Scientist: The target is UPF0301 protein NIDE3217, from Nitrospirota.
Target sequence: MSIPLGKGILLVAAPALNDPNFRQTVVLLCEHGPEGALGVIVNRPTAMSISEALPQVPILEGQPHVLYSGGPVQTNQVMMLYRINQTPENSHQVFDGVCLGGDLEIMERILMEQPGKESFRAYLGYSGWGPGQLESEMQTGSWITLPADPSIVFEKEPTRIWSDIFLSLDDTSRHYADMPFDPSSN
Starting binder, a nanobody numbered sequentially along the chain: QVQLVESGGGLVQAGGSLRLSCAASGLTISDYNMGWFRQAPGKEREFVAAILKIGFTFYADSVKGRFTISRDNSKNTQYLQMNSLKPEDTAVYYCAATGNWNVGELSNYDYWGQGTQVTVSS

Modelled complex:
Amino acid sequence: MSIPLGKGILLVAAPALNDPNFRQTVVLLCEHGPEGALGVIVNRPTAMSISEALPQVPILEGQPHVLYSGGPVQTNQVMMLYRINQTPENSHQVFDGVCLGGDLEIMERILMEQPGKESFRAYLGYSGWGPGQLESEMQTGSWITLPADPSIVFEKEPTRIWSDIFLSLDDTSRHYADMPFDPSSN
Amino acid sequence: QVQLVESGGGLVQAGGSLRLSCAASGLTISDYNMGWFRQAPGKEREFVAAILKIGFTFYADSVKGRFTISRDNSKNTQYLQMNSLKPEDTAVYYCAATGNWNVGELSNYDYWGQGTQVTVSS
């Protein structure tokens, strides 16, 4: 399964991809162009809740959101995906109804207007590619591409996302669906 | 011809503040991810801060909460506001530009300024 590279697609790590930063990952591509690419890994949750990371933000208290590891670049900073009907001013739209941001005020508005665990996701770090790098990785078979789906990003069980994608492809990929998920970090 | 020119360095007492500027010519900073690096005597050049062309900012742990990177696209200039300065912040500070989204790696930067000295006395 293959679609052209561009923002708003999923990069699914091929089974042979052994780089510890990306093994068994699903990456939402948030930017793509001649200068390179930026994405976030959507299926590597951490043990830390967002309220523990941001105790000064009262609306987060009691929220079910955990912090995710988005990739190996700048792992000390938080980025957010927002599920929102109207794109906020100065936000970066990734695909229909989904924006990349880091503004706590926008997060608070979203939680007030759309209370629920499917309204945003927070990430430590991101995945970055230089000019031509992702294209070369595609040519070597490192990634399978799929259209982005809000349910994969916000709703599906993170430890099952990678294996469930291979289960849905064809019978020859079924043994990957039974492979134990390895959430190893960088 | 691309030029990045730093200014605003100098001597300051611990606890003080400085604002560094980096004026660019020959490139449009809004098309690049921009960074600040520093090099203390006898040490390797290290990452300080970056601002992505989509607006996100990142900081080394040693400066987080004290330093703020920003830019003014209309002046083609980026800035590093340095507050609560410590003697260990003493270094030559370099402005840099890259098209690469992996902004923490020094080897990814294509354009560099000549540097501006910051000296923090106790």
Structures and outcomes here are all computed by models; none of them has been measured in an experiment.

Scientist: The first edit is N100Y, in CDR3 of the binder. What does tyrosine do there?

Colleague: Predicted binding is weaker, so the starting design remains the reference. In it, the binder's Asn100 lies against the target's Gly130. With tyrosine, the model no longer settles on a trustworthy placement, so there are no new contacts to read. One possible reason is size: tyrosine is much bulkier than asparagine, and the spot beside Gly130 may not have room for it.

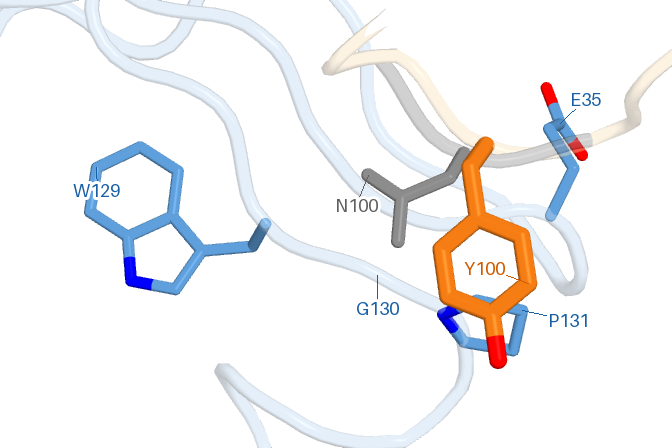
Close-up of N100Y, with the old side chain in gray, the new one in orange and the target's Glu35, Trp129, Gly130 and Pro131 in blue. Only one of the repeated predictions is pictured each time, with dashes for its possible hydrogen bonds; some don't hold up in repeat predictions, and the text doesn't count them.

Scientist: Two residues along CDR3 is Asn102. The edit is N102L, on the same reference. Does a greasy side chain help?

Colleague: Predicted binding is about the same, and the edit is not carried forward. Asn102 sits against the target's Val73. Leucine keeps that contact and adds one with Gly128, while the binder's Ile54 picks up a contact with the target's Glu31. The extra contacts bring no predicted gain, and nothing in them says why.

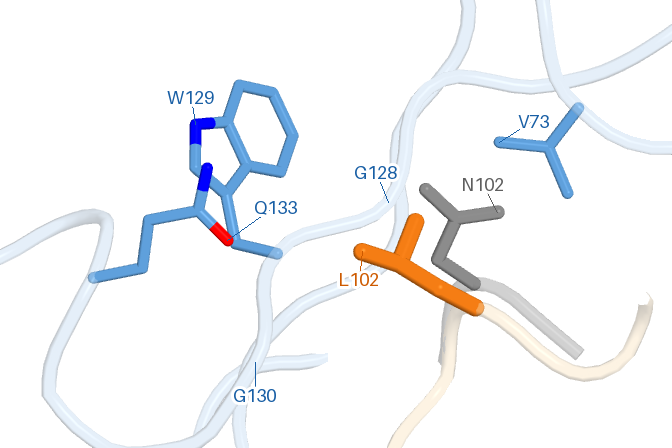
Close-up of N102L, with the target's Val73, Gly128, Trp129, Gly130 and Gln133.

Scientist: Back to position 100, with a different side chain: N100H. How does histidine fare?

Colleague: Stronger predicted binding this time, so N100H is carried forward and becomes part of the reference. Asparagine touched only Gly130. His100 still does, and it also lies against the target's Trp129 and hydrogen-bonds to the backbone of Gly130. Elsewhere, the binder's Lys53 now forms a salt bridge with the target's Glu35. Histidine probably suits this spot because it is both aromatic and polar, yet smaller than tyrosine. The new salt bridge may contribute too, and the two effects can't be separated here.

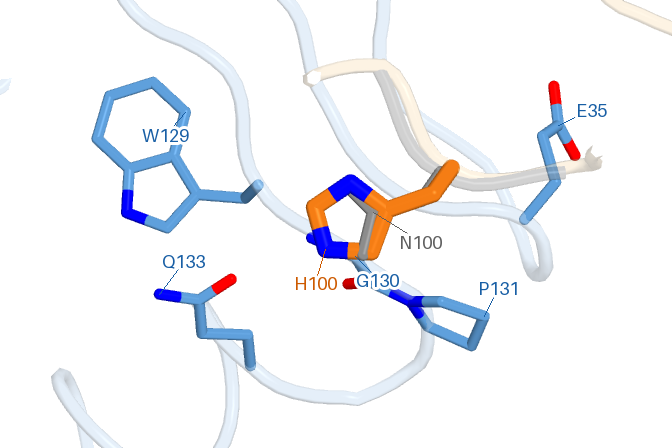
Close-up of N100H, with the target's Glu35, Trp129, Gly130, Pro131 and Gln133.

Scientist: Just before that histidine is Gly99. The edit is G99P. What happens with proline in the loop?

Colleague: It makes predicted binding weaker, and the reference keeps its glycine. Gly99 does little directly, only grazing the target's Glu35. With proline in place, the model finds no placement it trusts. Since there was so little contact to lose, the harm may come from the loop itself: proline is far more rigid than glycine.

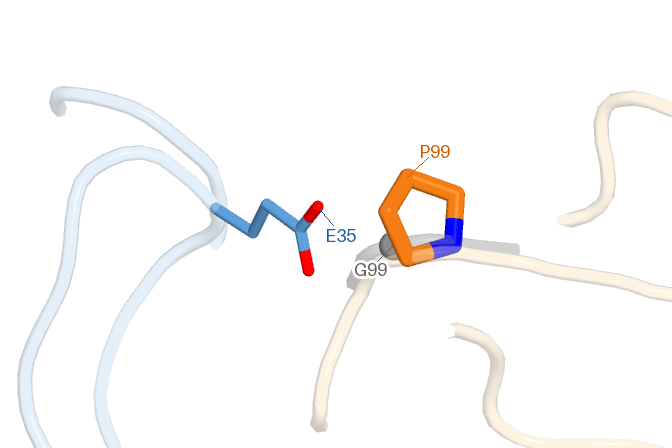
Close-up of G99P, with the target's Glu35.

Scientist: Over to CDR2, and T57D. Does a negative charge matter there?

Colleague: Hardly: predicted binding is about the same, and the reference is unchanged. Thr57 only brushes the target's Gln77, and so does the aspartate. A side chain this close to the edge of the contact probably has little influence, whatever its charge.

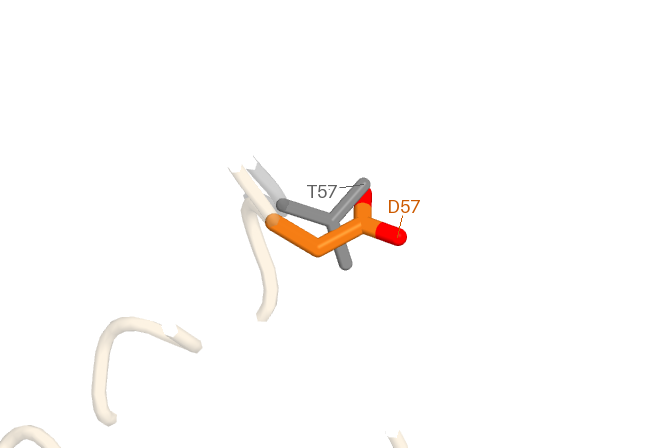
Close-up of T57D, where no target residue is close enough to be drawn.

Scientist: Its neighbour is Phe58, also in CDR2. The edit is F58Y, which adds just one hydroxyl group. Is that a small change in effect as well?

Colleague: No, predicted binding is much weaker, and Phe58 stays in the reference. The phenylalanine lies among the target's Gln74, Gln77, Met79 and Tyr126. With tyrosine, the confident placement is lost altogether. The added hydroxyl makes the side chain slightly larger, and perhaps this crowded spot can't take it.

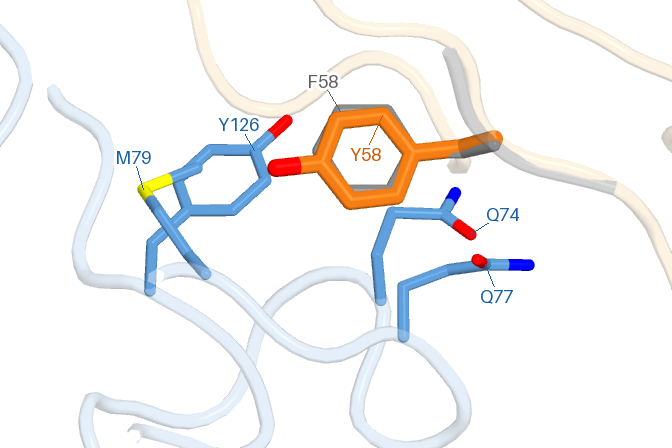
Close-up of F58Y, with the target's Gln74, Gln77, Met79 and Tyr126.

Scientist: Next is G104D, late in CDR3. Glycine has no side chain to offer, so what does aspartate bring?

Colleague: Stronger predicted binding, and the edit joins N100H in the reference. Gly104 merely skimmed the target's Gln74. Asp104 rests against that glutamine and hydrogen-bonds to both its side chain and its backbone. The binder's Tyr59 loses its backbone hydrogen bond to the target's Asn76, but the trade looks favorable. The likely reason is polarity: a short acidic side chain can hydrogen-bond with a glutamine, and glycine has nothing to do it with.

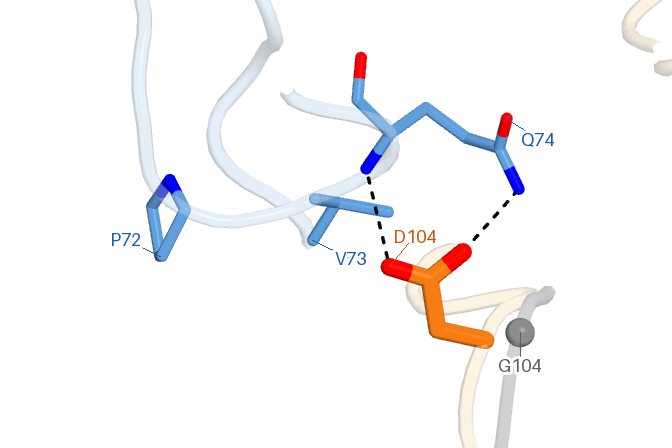
Close-up of G104D, with the target's Pro72, Val73 and Gln74.

Scientist: Now W101L, in the middle of CDR3. Can a smaller hydrophobic residue replace the tryptophan?

Colleague: Not according to the model: predicted binding is much weaker, and Trp101 stays. The tryptophan covers a broad patch of the target, touching Glu31, Gly36, Ala37, Leu38 and Gly128, while its backbone hydrogen-bonds to Tyr126. With leucine, no reliable placement remains. Leucine is hydrophobic too, so what is missing is probably the size and flat aromatic surface of tryptophan.

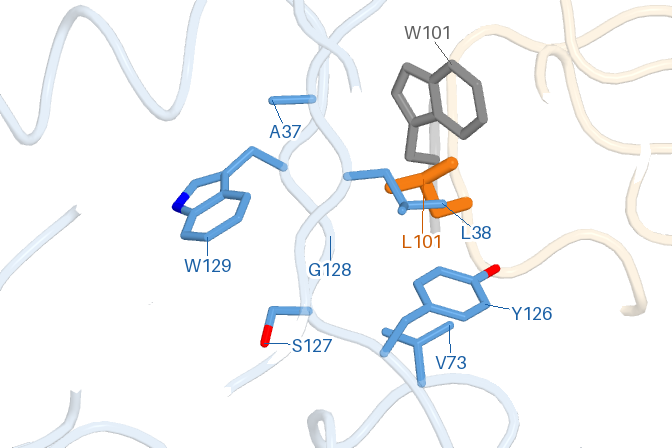
Close-up of W101L, with the target's Ala37, Leu38, Val73, Tyr126, Ser127, Gly128 and Trp129.

Scientist: In CDR2 there is also Leu52. The edit is L52N, similar in size but polar. What is the result?

Colleague: Weaker predicted binding, so the reference keeps leucine. Leu52 makes light contact with the target's Leu38 and Tyr126; asparagine keeps only a faint touch on Leu38. Elsewhere, the binder's Asn102 gains a contact with Gly128, and Asp104 loses its hydrogen bond to the backbone of Gln74. A polar side chain is probably a poor match for Leu38.

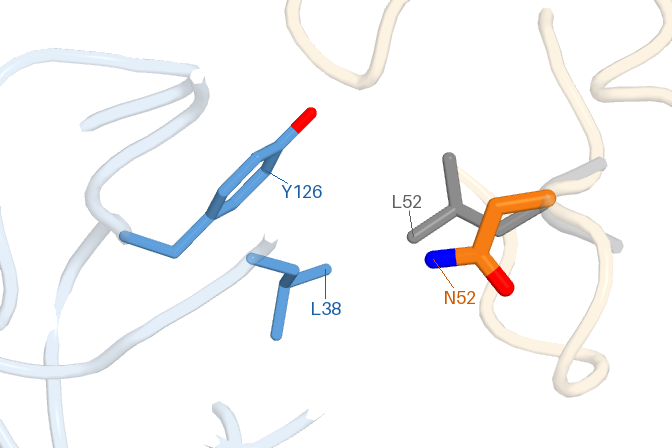
Close-up of L52N, with the target's Leu38 and Tyr126.

Scientist: Two positions on, still in CDR2, is Ile54. The edit is I54W. Does a larger side chain gain more?

Colleague: It gains contacts, yet predicted binding is weaker, and the edit is dropped. Ile54 rests on the target's His92. Trp54 reaches His92, Glu31, Leu38 and Leu100, and the binder's Asp61 moves against Asn76. In exchange, the binder's Trp101 loses its contact with Gly128. On a simple tally this should look better, so the contacts don't really explain the result.

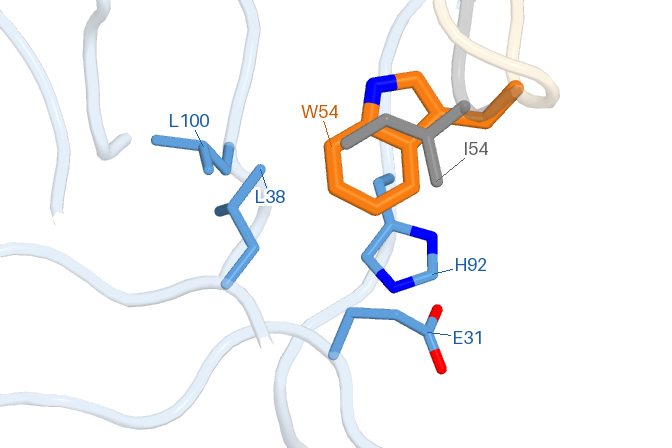
Close-up of I54W, with the target's Glu31, Leu38, His92 and Leu100.

Scientist: Position 58 comes up again, with F58L. Does it need an aromatic ring?

Colleague: Apparently not: predicted binding is about the same, though the reference still carries phenylalanine. Leucine stays against the target's Gln74 and Gln77 but gives up Tyr126. Around it, the binder's Tyr59 gains a backbone hydrogen bond to Asn76, and Asp61 comes to rest on that same residue. These gains may offset the lost contact. At least the smaller side chain is tolerated.

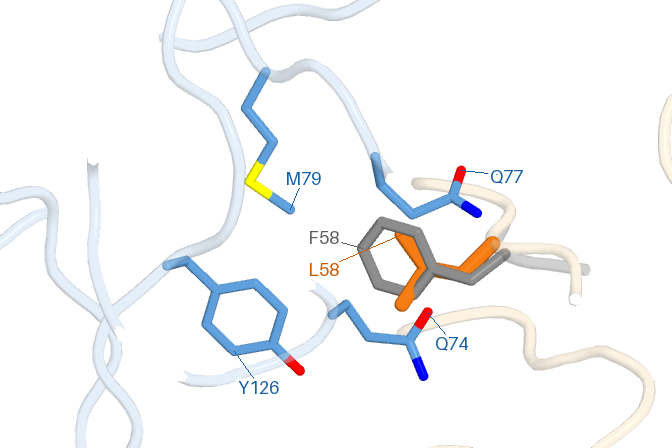
Close-up of F58L, with the target's Gln74, Gln77, Met79 and Tyr126.

Scientist: And L52G, which removes the side chain at position 52 entirely?

Colleague: Predicted binding is weaker here too, and Leu52 stays. Glycine has no steady contact with the target, so the light touches on Leu38 and Tyr126 disappear. The surroundings shift as well: Tyr59 loses a backbone hydrogen bond to Gln77, Asp61 loses its hydrogen bond to Asn76, and Trp101 leaves Glu31 while gaining Tyr126. Modest as its contacts are, leucine's hydrophobic bulk seems to be worth keeping.

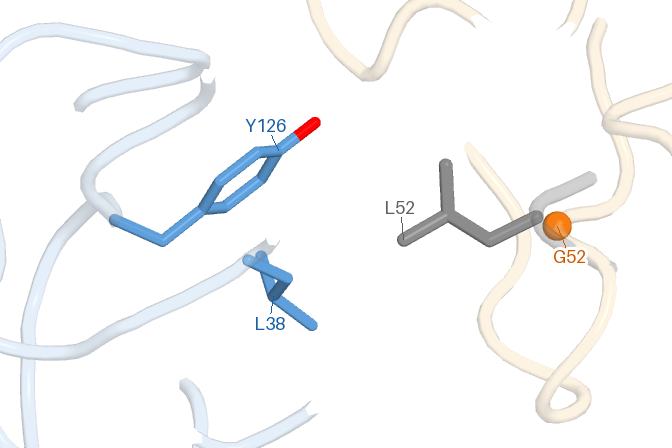
Close-up of L52G, with the target's Leu38 and Tyr126.

Scientist: Then F58N, a small polar residue in place of the phenylalanine. What does the model make of it?

Colleague: It predicts stronger binding, so F58N is carried forward, and the reference now holds N100H, G104D and F58N. Phe58 lay against Gln74, Gln77 and Tyr126. Asn58 hydrogen-bonds to the target's Gln74 and Asn76 and still rests on Gln77. Nearby, Leu52 now sits against Tyr126, Thr57 gains a backbone hydrogen bond to Gln77, and Tyr59 switches its backbone hydrogen bond from Gln77 to Asn76. A likely reason is that polar asparagine suits polar neighbours that phenylalanine could only touch.

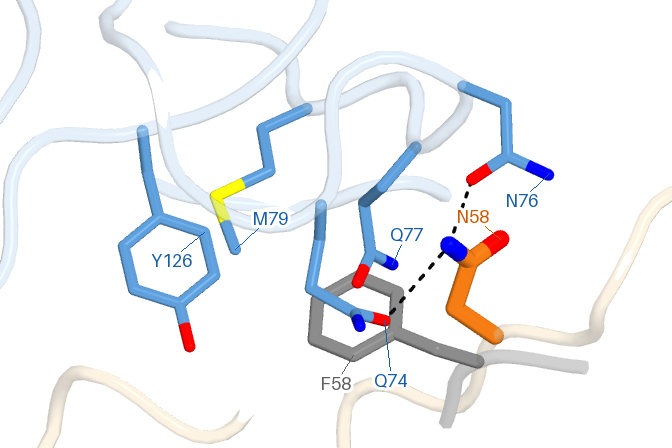
Close-up of F58N, with the target's Gln74, Asn76, Gln77, Met79 and Tyr126.

Scientist: N102L returns, this time on the updated reference. Is the answer the same as before?

Colleague: It isn't: predicted binding is now much weaker, and Asn102 stays. The asparagine still lies against Val73, but with leucine the model reaches no dependable placement. The reference has changed at three positions since the earlier test, so the setting evidently matters. The contacts don't show which change makes the difference.

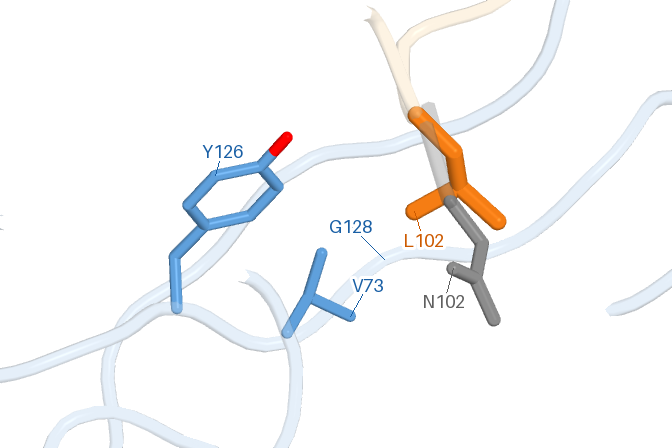
Close-up of N102L on the updated reference, with the target's Val73, Tyr126 and Gly128.

Scientist: What about T57S, a slight trim at position 57?

Colleague: Predicted binding barely moves, and threonine is kept. Thr57 makes a backbone hydrogen bond to Gln77; with serine that bond is gone and only a glancing contact is left. Losing it costs little in the prediction, in keeping with a position at the margin of the interface.

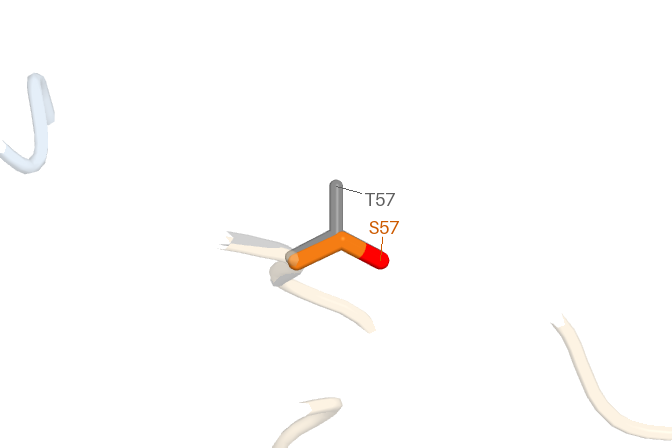
Close-up of T57S, where no target residue is close enough to be drawn.

Scientist: And I54R, a long, positively charged side chain where the isoleucine sits?

Colleague: Much weaker predicted binding, so Ile54 stays in the reference. Isoleucine's contact is with His92, and with arginine the model has no placement it can stand behind. A plausible reason is that a charged side chain is a poor substitute for a compact hydrophobic one here.

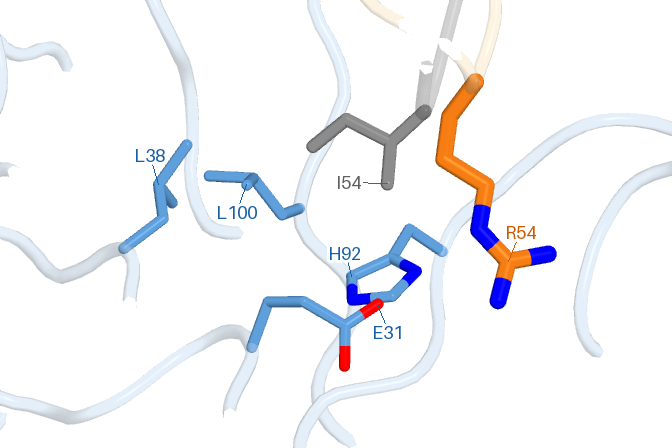
Close-up of I54R, with the variant laid onto the earlier design's pose and the target's Glu31, Leu38, His92 and Leu100.

Scientist: Which design comes out best overall?

Colleague: The one carrying N100H, G104D and F58N. Its predicted binding is much stronger than the starting design's, though the model is only moderately confident in the interface.
Best design: QVQLVESGGGLVQAGGSLRLSCAASGLTISDYNMGWFRQAPGKEREFVAAILKIGFTNYADSVKGRFTISRDNSKNTQYLQMNSLKPEDTAVYYCAATGHWNVDELSNYDYWGQGTQVTVSS

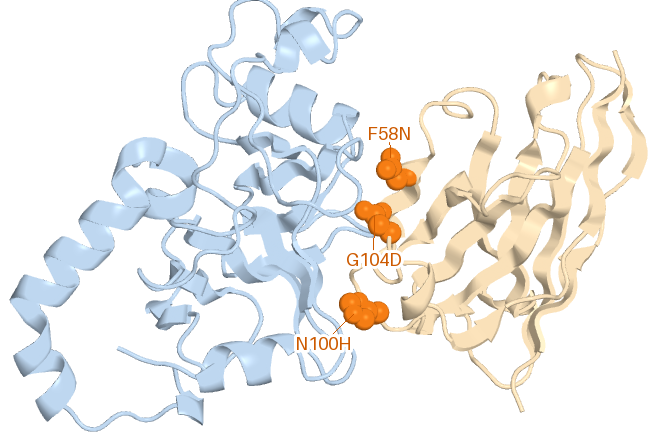
The whole complex of the best design, with the target in pale blue, the binder in pale orange and the side chains that differ from the start as orange spheres.

Scientist: So what does this target want from a binder?

Colleague: The predictions favor a large aromatic anchor at position 101, where tryptophan covers the patch from Glu31 to Leu38 and reaches Gly128; leucine is not enough. Position 100 favors histidine, which can both lie against Trp129 and hydrogen-bond to Gly130, while tyrosine does poorly.

Around Gln74 and Asn76, the predictions favor small polar side chains: aspartate at 104 and asparagine at 58. Position 58 also tolerates leucine, but not tyrosine.

Scientist: And the positions to leave alone?

Colleague: Leucine at 52 and isoleucine at 54 are both favored as compact hydrophobic residues. At 52, a polar side chain or none at all is worse. At 54, tryptophan and arginine both lose out, so extra reach doesn't pay. Glycine at 99 is better not replaced with proline. Asparagine at 102 is the safer choice, since leucine there ranges from neutral to very poor depending on the rest of the design. Position 57 matters little: aspartate and serine both leave the prediction about where it was.

The broader lesson is that more contacts don't guarantee stronger predicted binding. What the model rewards here is a side chain whose size and polarity match its particular neighbours.